The starting design was a 69-residue helical minibinder, set against a toxin of the PemK/MazF family from a type II toxin-antitoxin system.

Target sequence: MYYNEGDVVYADILYMRHKGKKTERPTIIILEEKKETIIIAPISHKFKAGTYHLPLISPEEIVGKKLKYKVSFILIEETQEIERKFLRKKTQRRLKTSKFRQVLIFVRDAESIGKLKRLKGKSVFS

Starting binder sequence: NEKDKEYDIEEIMEKLIKKYEGLGKEEQKRLVRKEGRAILLDIAKRYKNEEFIKGVPSAIEVFLKDIDQ

Here is the predicted structure of the unmutated complex.
Amino acid sequence: MYYNEGDVVYADILYMRHKGKKTERPTIIILEEKKETIIIAPISHKFKAGTYHLPLISPEEIVGKKLKYKVSFILIEETQEIERKFLRKKTQRRLKTSKFRQVLIFVRDAESIGKLKRLKGKSVFS
Amino acid sequence: NEKDKEYDIEEIMEKLIKKYEGLGKEEQKRLVRKEGRAILLDIAKRYKNEEFIKGVPSAIEVFLKDIDQ
């Protein structure tokens, strides 16, 4: 199954305080750099503490079917590398191009100051 | 613990809309906008999230469109 950068895809991921357990969550496909793994950022309808978490307004910032919630947050600081087998179903949604560019900038900025907690010691962008 | 707090923006805005249900549409929108801005800015500023701070007006207007039908 093919995924595109900026797509909204459900995935089984480690989320917040569910240590050792994966839960199905909506995510943004950030980078498809490796054969077996993919980099994603979770989406949450609740605001969580974080300087780099981005608001996401539907339908204004979405191409395709609108999200269930009018306002969500892309959890930039929770960006993580997962195995492709944990990607579940595509939605009929992707981020508007301008919004996805903002996401990439924020992932890069958060990486540069060590805020990507789940990617510490890994380089996302070279 | 403040760093562990979560805020359901949909729930906050829906409660405000319901609180002023029964007023004329324009008065309901005025009050929801006023209180919504105060609450959301307080949350966004508390965590120094610049993009959320900048996005508060747009976020509120999305909910106000439902009042307009």

Binder residues Y7, I43, Y47, N49 and F52 gathered around F47, on a target loop. The binder's I9 and F63 met target V71, while its E10 and D66 formed salt bridges with target K70. All structures and binding outcomes here were predicted by modeling, not measured. Each swap was made in the best binder so far, called the reference.

## Trial 1: Y7->Q

For Y7->Q, predicted binding was far weaker than the reference's. Binder Y7 had rested against target F47 and shared a backbone hydrogen bond with it. With glutamine, the binder could not be placed reliably. A polar amide was probably a poor substitute for a ring beside phenylalanine.

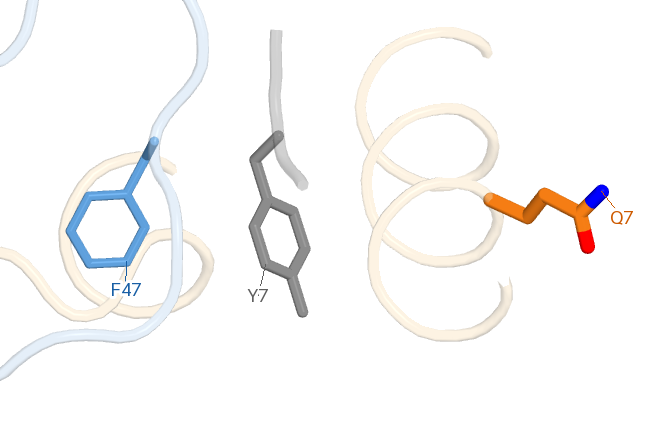
Y7->Q laid onto the reference's pose near target F47, with the old side chain gray, the new one orange and target residues blue. Only one of the repeated predictions is pictured each time, with dashes for its possible hydrogen bonds; the description keeps to bonds found in a majority of the models.

## Trial 2: E6->P

Set against the reference, E6->P was computed to be an inferior binder. Proline still touched target K46 and K48, but could not keep the glutamate's salt bridge to K46. The missing charge, or a stiffer binder loop, may have been responsible.

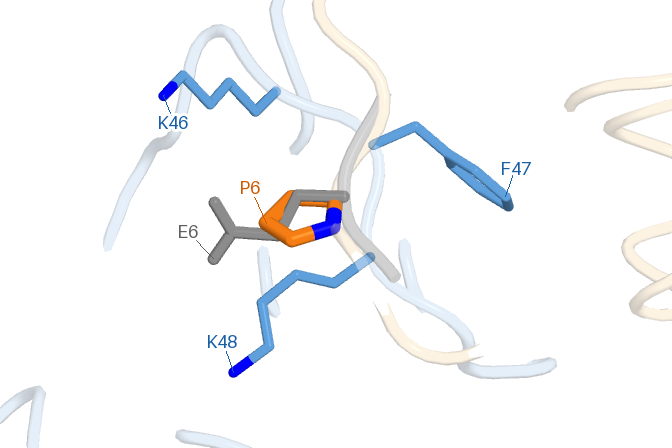
E6->P beside target K46, F47 and K48.

## Trial 3: V62->A

V62->A behaved in the model as roughly the reference's equal. Alanine touched target K70 as valine had, suggesting that the extra bulk contributed little. Valine was kept.

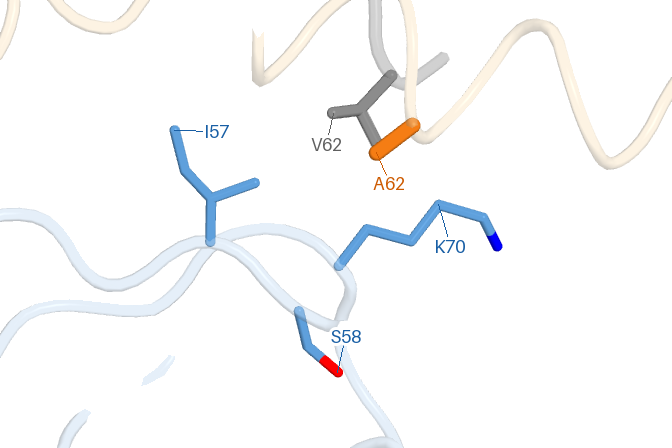
V62->A near target I57, S58 and K70.

## Trial 4: I9->K

The predicted verdict on I9->K was much worse binding. Binder I9 had nestled against target V71 and F73, and the lysine variant found no dependable placement. Burying a charge against these nonpolar residues was probably too costly.

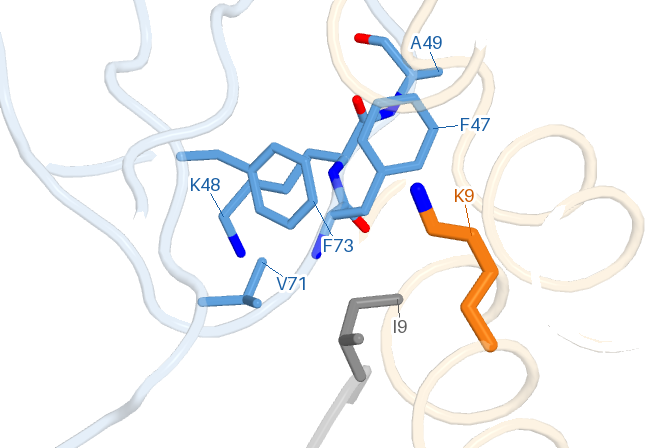
I9->K laid onto the reference's pose, with target F47, K48, A49, V71 and F73.

## Trial 5: F52->Y

With F52->Y, expected binding went down sharply. Binder F52 had lain against target F47 and F73, and with tyrosine the modeled arrangement became uncertain. The only addition was a hydroxyl, which may have lacked room or a hydrogen-bond partner in this greasy spot.

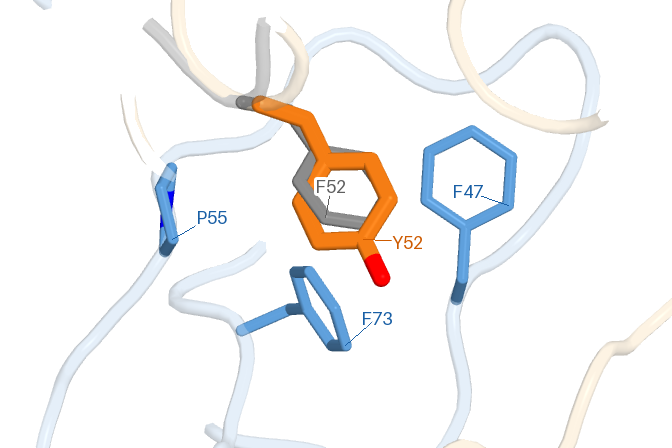
F52->Y among target F47, P55 and F73.

## Trial 6: E10->H

E10->H greatly lowered the predicted affinity. Binder E10 had touched target Y69 and held target K70 through a salt bridge and a hydrogen bond to its backbone. Histidine touched Y69 and V71 but made neither bond. Backbone NH groups favor a well-placed acceptor, so that lost hydrogen bond may have mattered.

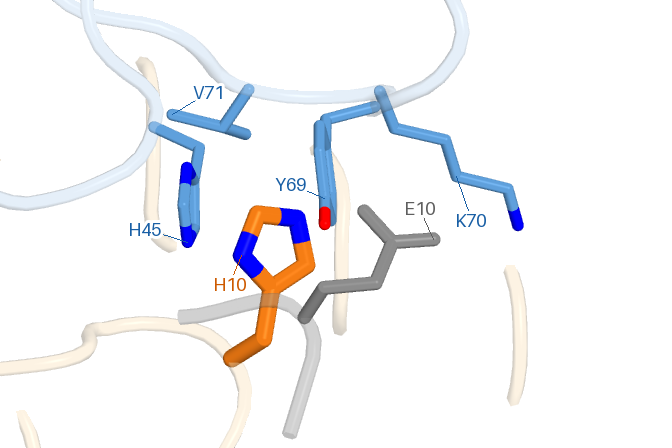
E10->H with target H45, Y69, K70 and V71.

## Trial 7: E51->D

For E51->D, binding was expected to be weaker than the reference's. Aspartate kept the glutamate's contacts with target L54, P55 and F106, but lost the hydrogen bond to target Q102. Being one carbon shorter, it probably could not reach.

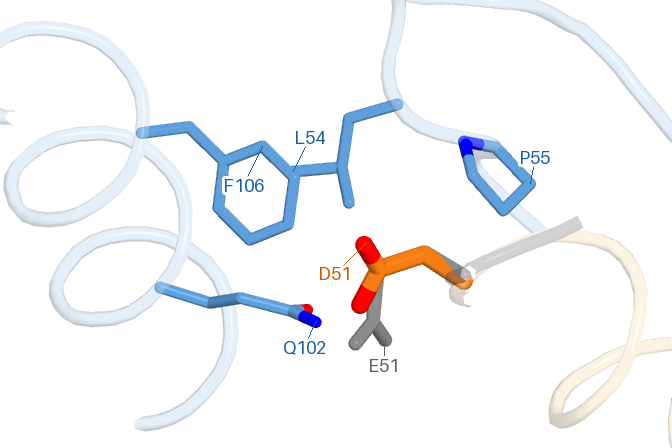
E51->D with target L54, P55, Q102 and F106.

## Trial 8: Y47->W

Compared with the reference, Y47->W showed inferior modeled binding. Tryptophan met target F47 and A49 just as the binder's tyrosine had, so the contacts did not explain the decline.

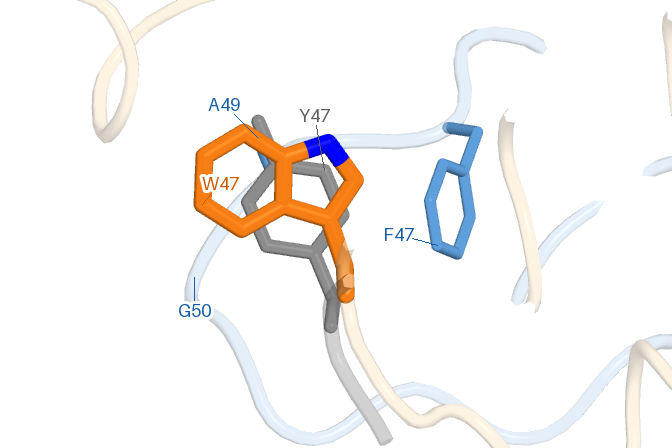
Y47->W beside target F47, A49 and G50.

## Trial 9: Y7->M

Y7->M behaved as a compromised binder in the prediction. Methionine preserved both the backbone hydrogen bond and the contact with target F47, which binder I9 now also touched. A nonpolar chain seemed more acceptable than glutamine, though it probably matched F47 less well than a flat ring.

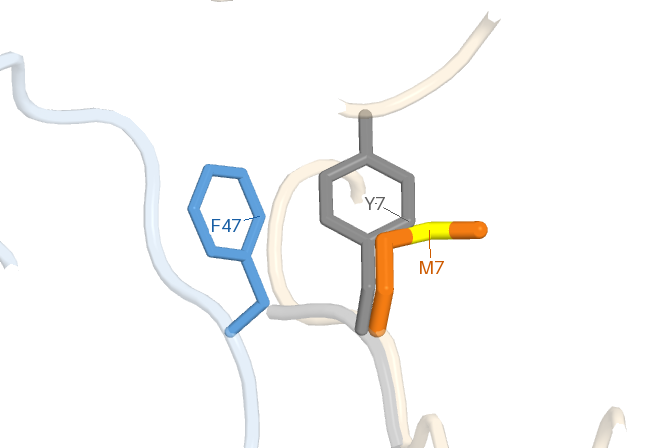
Y7->M beside target F47.

## Trial 10: Y7->L

For Y7->L, the computed verdict was worsened binding. Leucine likewise kept both interactions with target F47, and binder I9 gained contact there, but binder E6 lost its salt bridge to target K46. Removing the ring may have unsettled the binder's loop.

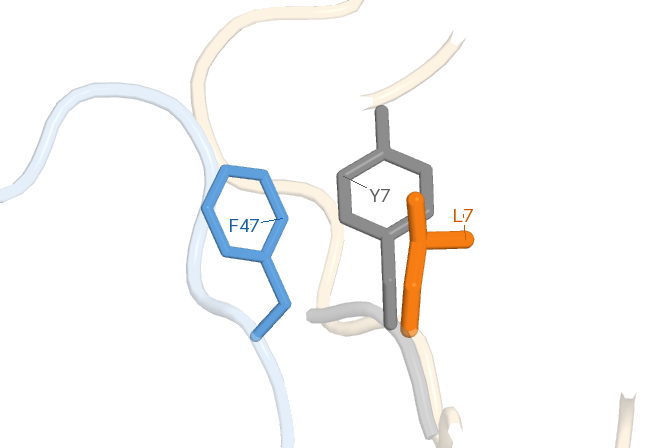
Y7->L beside target F47.

## Trial 11: N49->G

Predicted binding fell steeply with N49->G. Binder N49 had leaned on target F47 and hydrogen-bonded to the backbone of target G50 and H53. Glycine made neither bond and only grazed F47. The site apparently needed a side chain to fill it and supply a polar group.

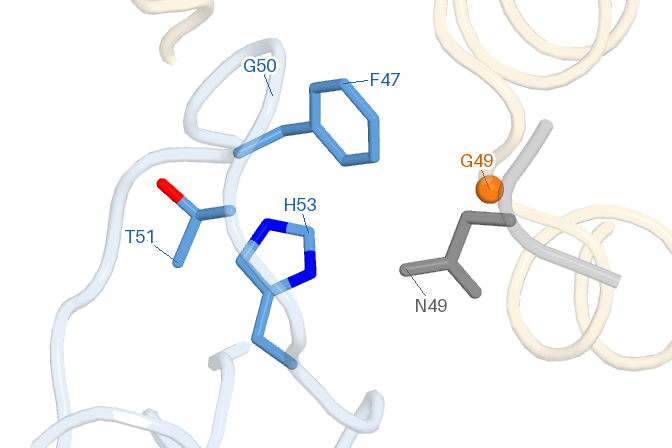
N49->G with target F47, G50, T51 and H53.

## Trial 12: N49->H

N49->H raised the modeled affinity above the reference's. Histidine gave up the bond to target G50 but retained the F47 contact and the bond to the H53 backbone. It also settled against target H53 and formed a further hydrogen bond with it. A ring combining flat surface with polar nitrogens plausibly suited this partly aromatic, partly polar site.

Elsewhere, binder K5 gained a backbone bond to target A49, though this had also appeared in variants that did not improve. The N49->H design became the reference.

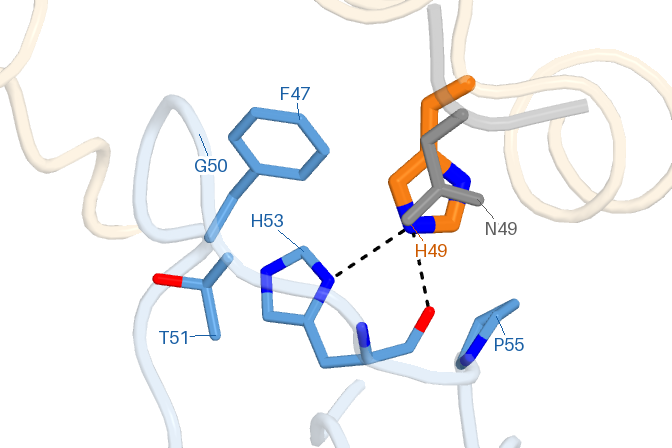
N49->H with target F47, G50, T51, H53 and P55.

## Trial 13: E10->I

For E10->I, expected binding was far weaker than the new reference's. Isoleucine touched target Y69 and K70 but could form neither the salt bridge nor the hydrogen bond, and binder D8 lost its bond to target H45. As with histidine, contact alone seemed unable to replace the acid's bonding.

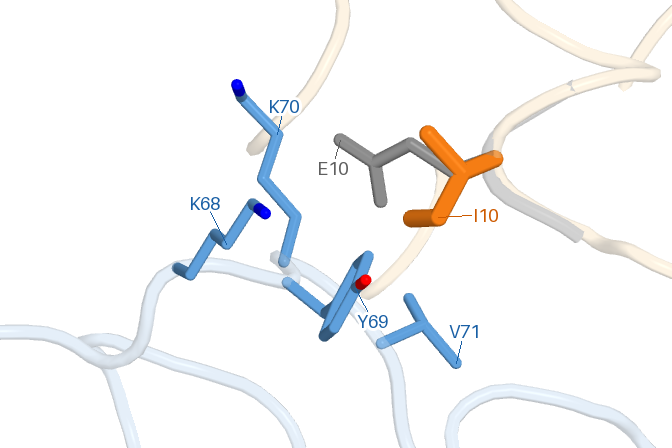
E10->I with target K68, Y69, K70 and V71.

## Trial 14: F63->L

Against the reference, F63->L was predicted to bind less well. Leucine still met target K70 and V71, perhaps covering them less fully than the ring had. Binder E10 also traded its K70 salt bridge for a hydrogen bond to the V71 backbone, so the cause was unclear.

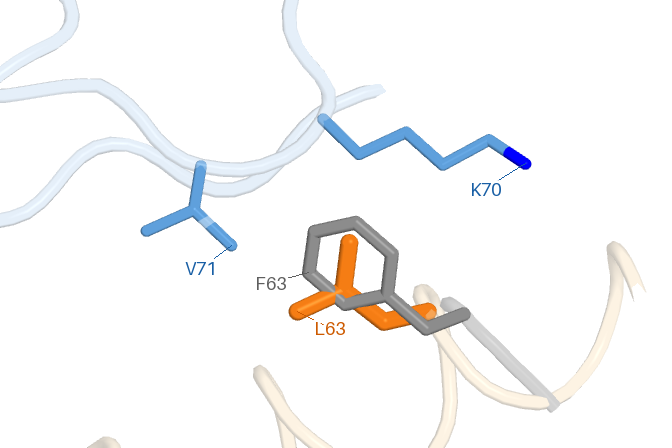
F63->L beside target K70 and V71.

## Trial 15: Y7->L

Retried in the design carrying N49->H, Y7->L behaved as a severely compromised binder in the model. Leucine again kept the interactions with target F47, while binder E6 again lost its salt bridge. The contacts did not explain the larger penalty, but tyrosine was favored in both backgrounds.

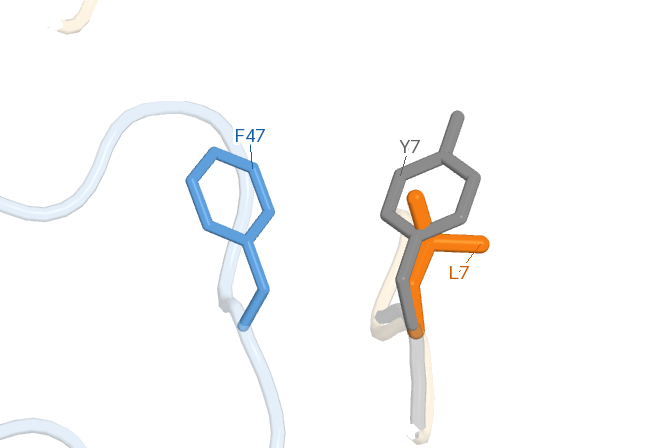
Y7->L next to target F47.

## Trial 16: F52->L

The predicted verdict on F52->L was about steady. Leucine kept the contacts with target F47 and F73. Taken with the tyrosine result, this suggested that the position needed a fully nonpolar side chain, aromatic or otherwise. Phenylalanine stayed in the reference.

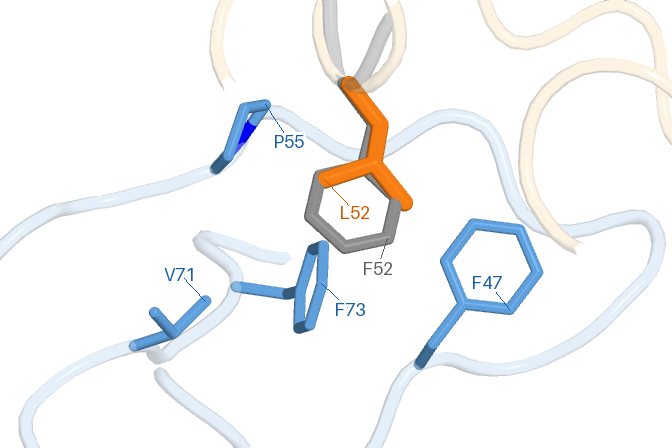
F52->L among target F47, P55, V71 and F73.

## Trial 17: E10->D

With E10->D, computed binding went up. Aspartate lost the salt bridge to target K70, yet touched Y69 and K70, kept the hydrogen bond to the K70 backbone and added one to the V71 backbone. The shorter acid probably fitted this stretch of main chain more snugly. Across the swaps at this position, backbone bonding tracked the outcome better than the salt bridge did. E10->D was carried forward.

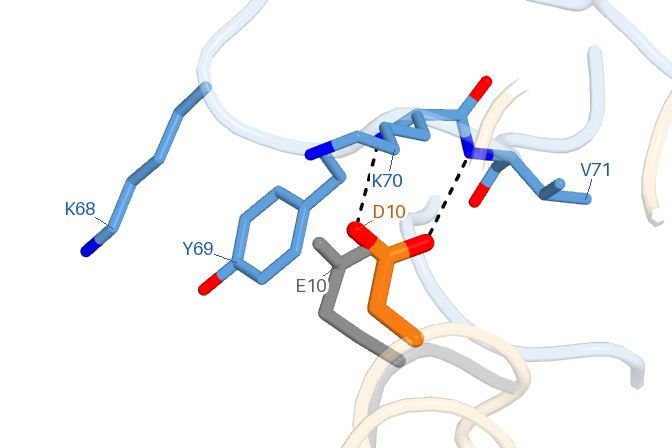
E10->D with target K68, Y69, K70 and V71.

## The final design

The best design carried E10->D + N49->H and was predicted to bind far better than the starting one.

Final binder sequence: NEKDKEYDIDEIMEKLIKKYEGLGKEEQKRLVRKEGRAILLDIAKRYKHEEFIKGVPSAIEVFLKDIDQ

Its interface was modeled with confidence. It also showed salt bridges from binder D4, E6 and K65 to target R17, K48 and E60, respectively, whose separate contributions were not tested.

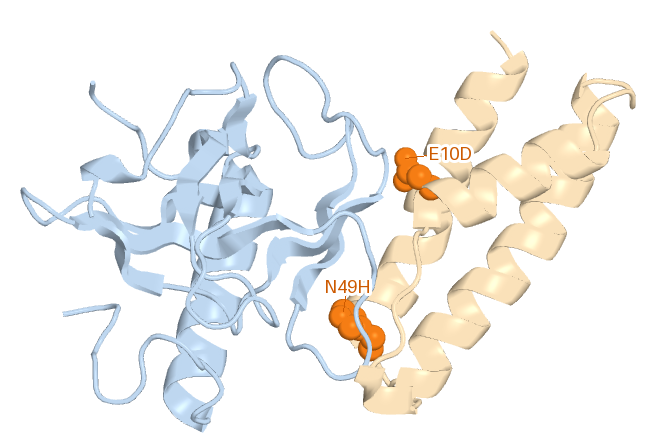
The final complex, with the target pale blue, the binder pale orange and the side chains that differ from the start as orange spheres.

The predictions favored a nonpolar core over target F47, V71 and F73. In the binder, that meant tyrosine at 7, isoleucine at 9 and either phenylalanine or leucine at 52, flanked by tyrosine at 47 and phenylalanine at 63. Position 62 tolerated a smaller residue.

Around that core, they favored polar side chains of the right reach: aspartate at 10 for the target's K70 and V71 backbone, histidine at 49 for target H53, and glutamate at 6 and 51 for target K46 and Q102. They disfavored charge or polarity at 9 and 52, losing the ring at 7 or 63, enlarging it at 47, and any swap that removed a polar anchor without supplying another.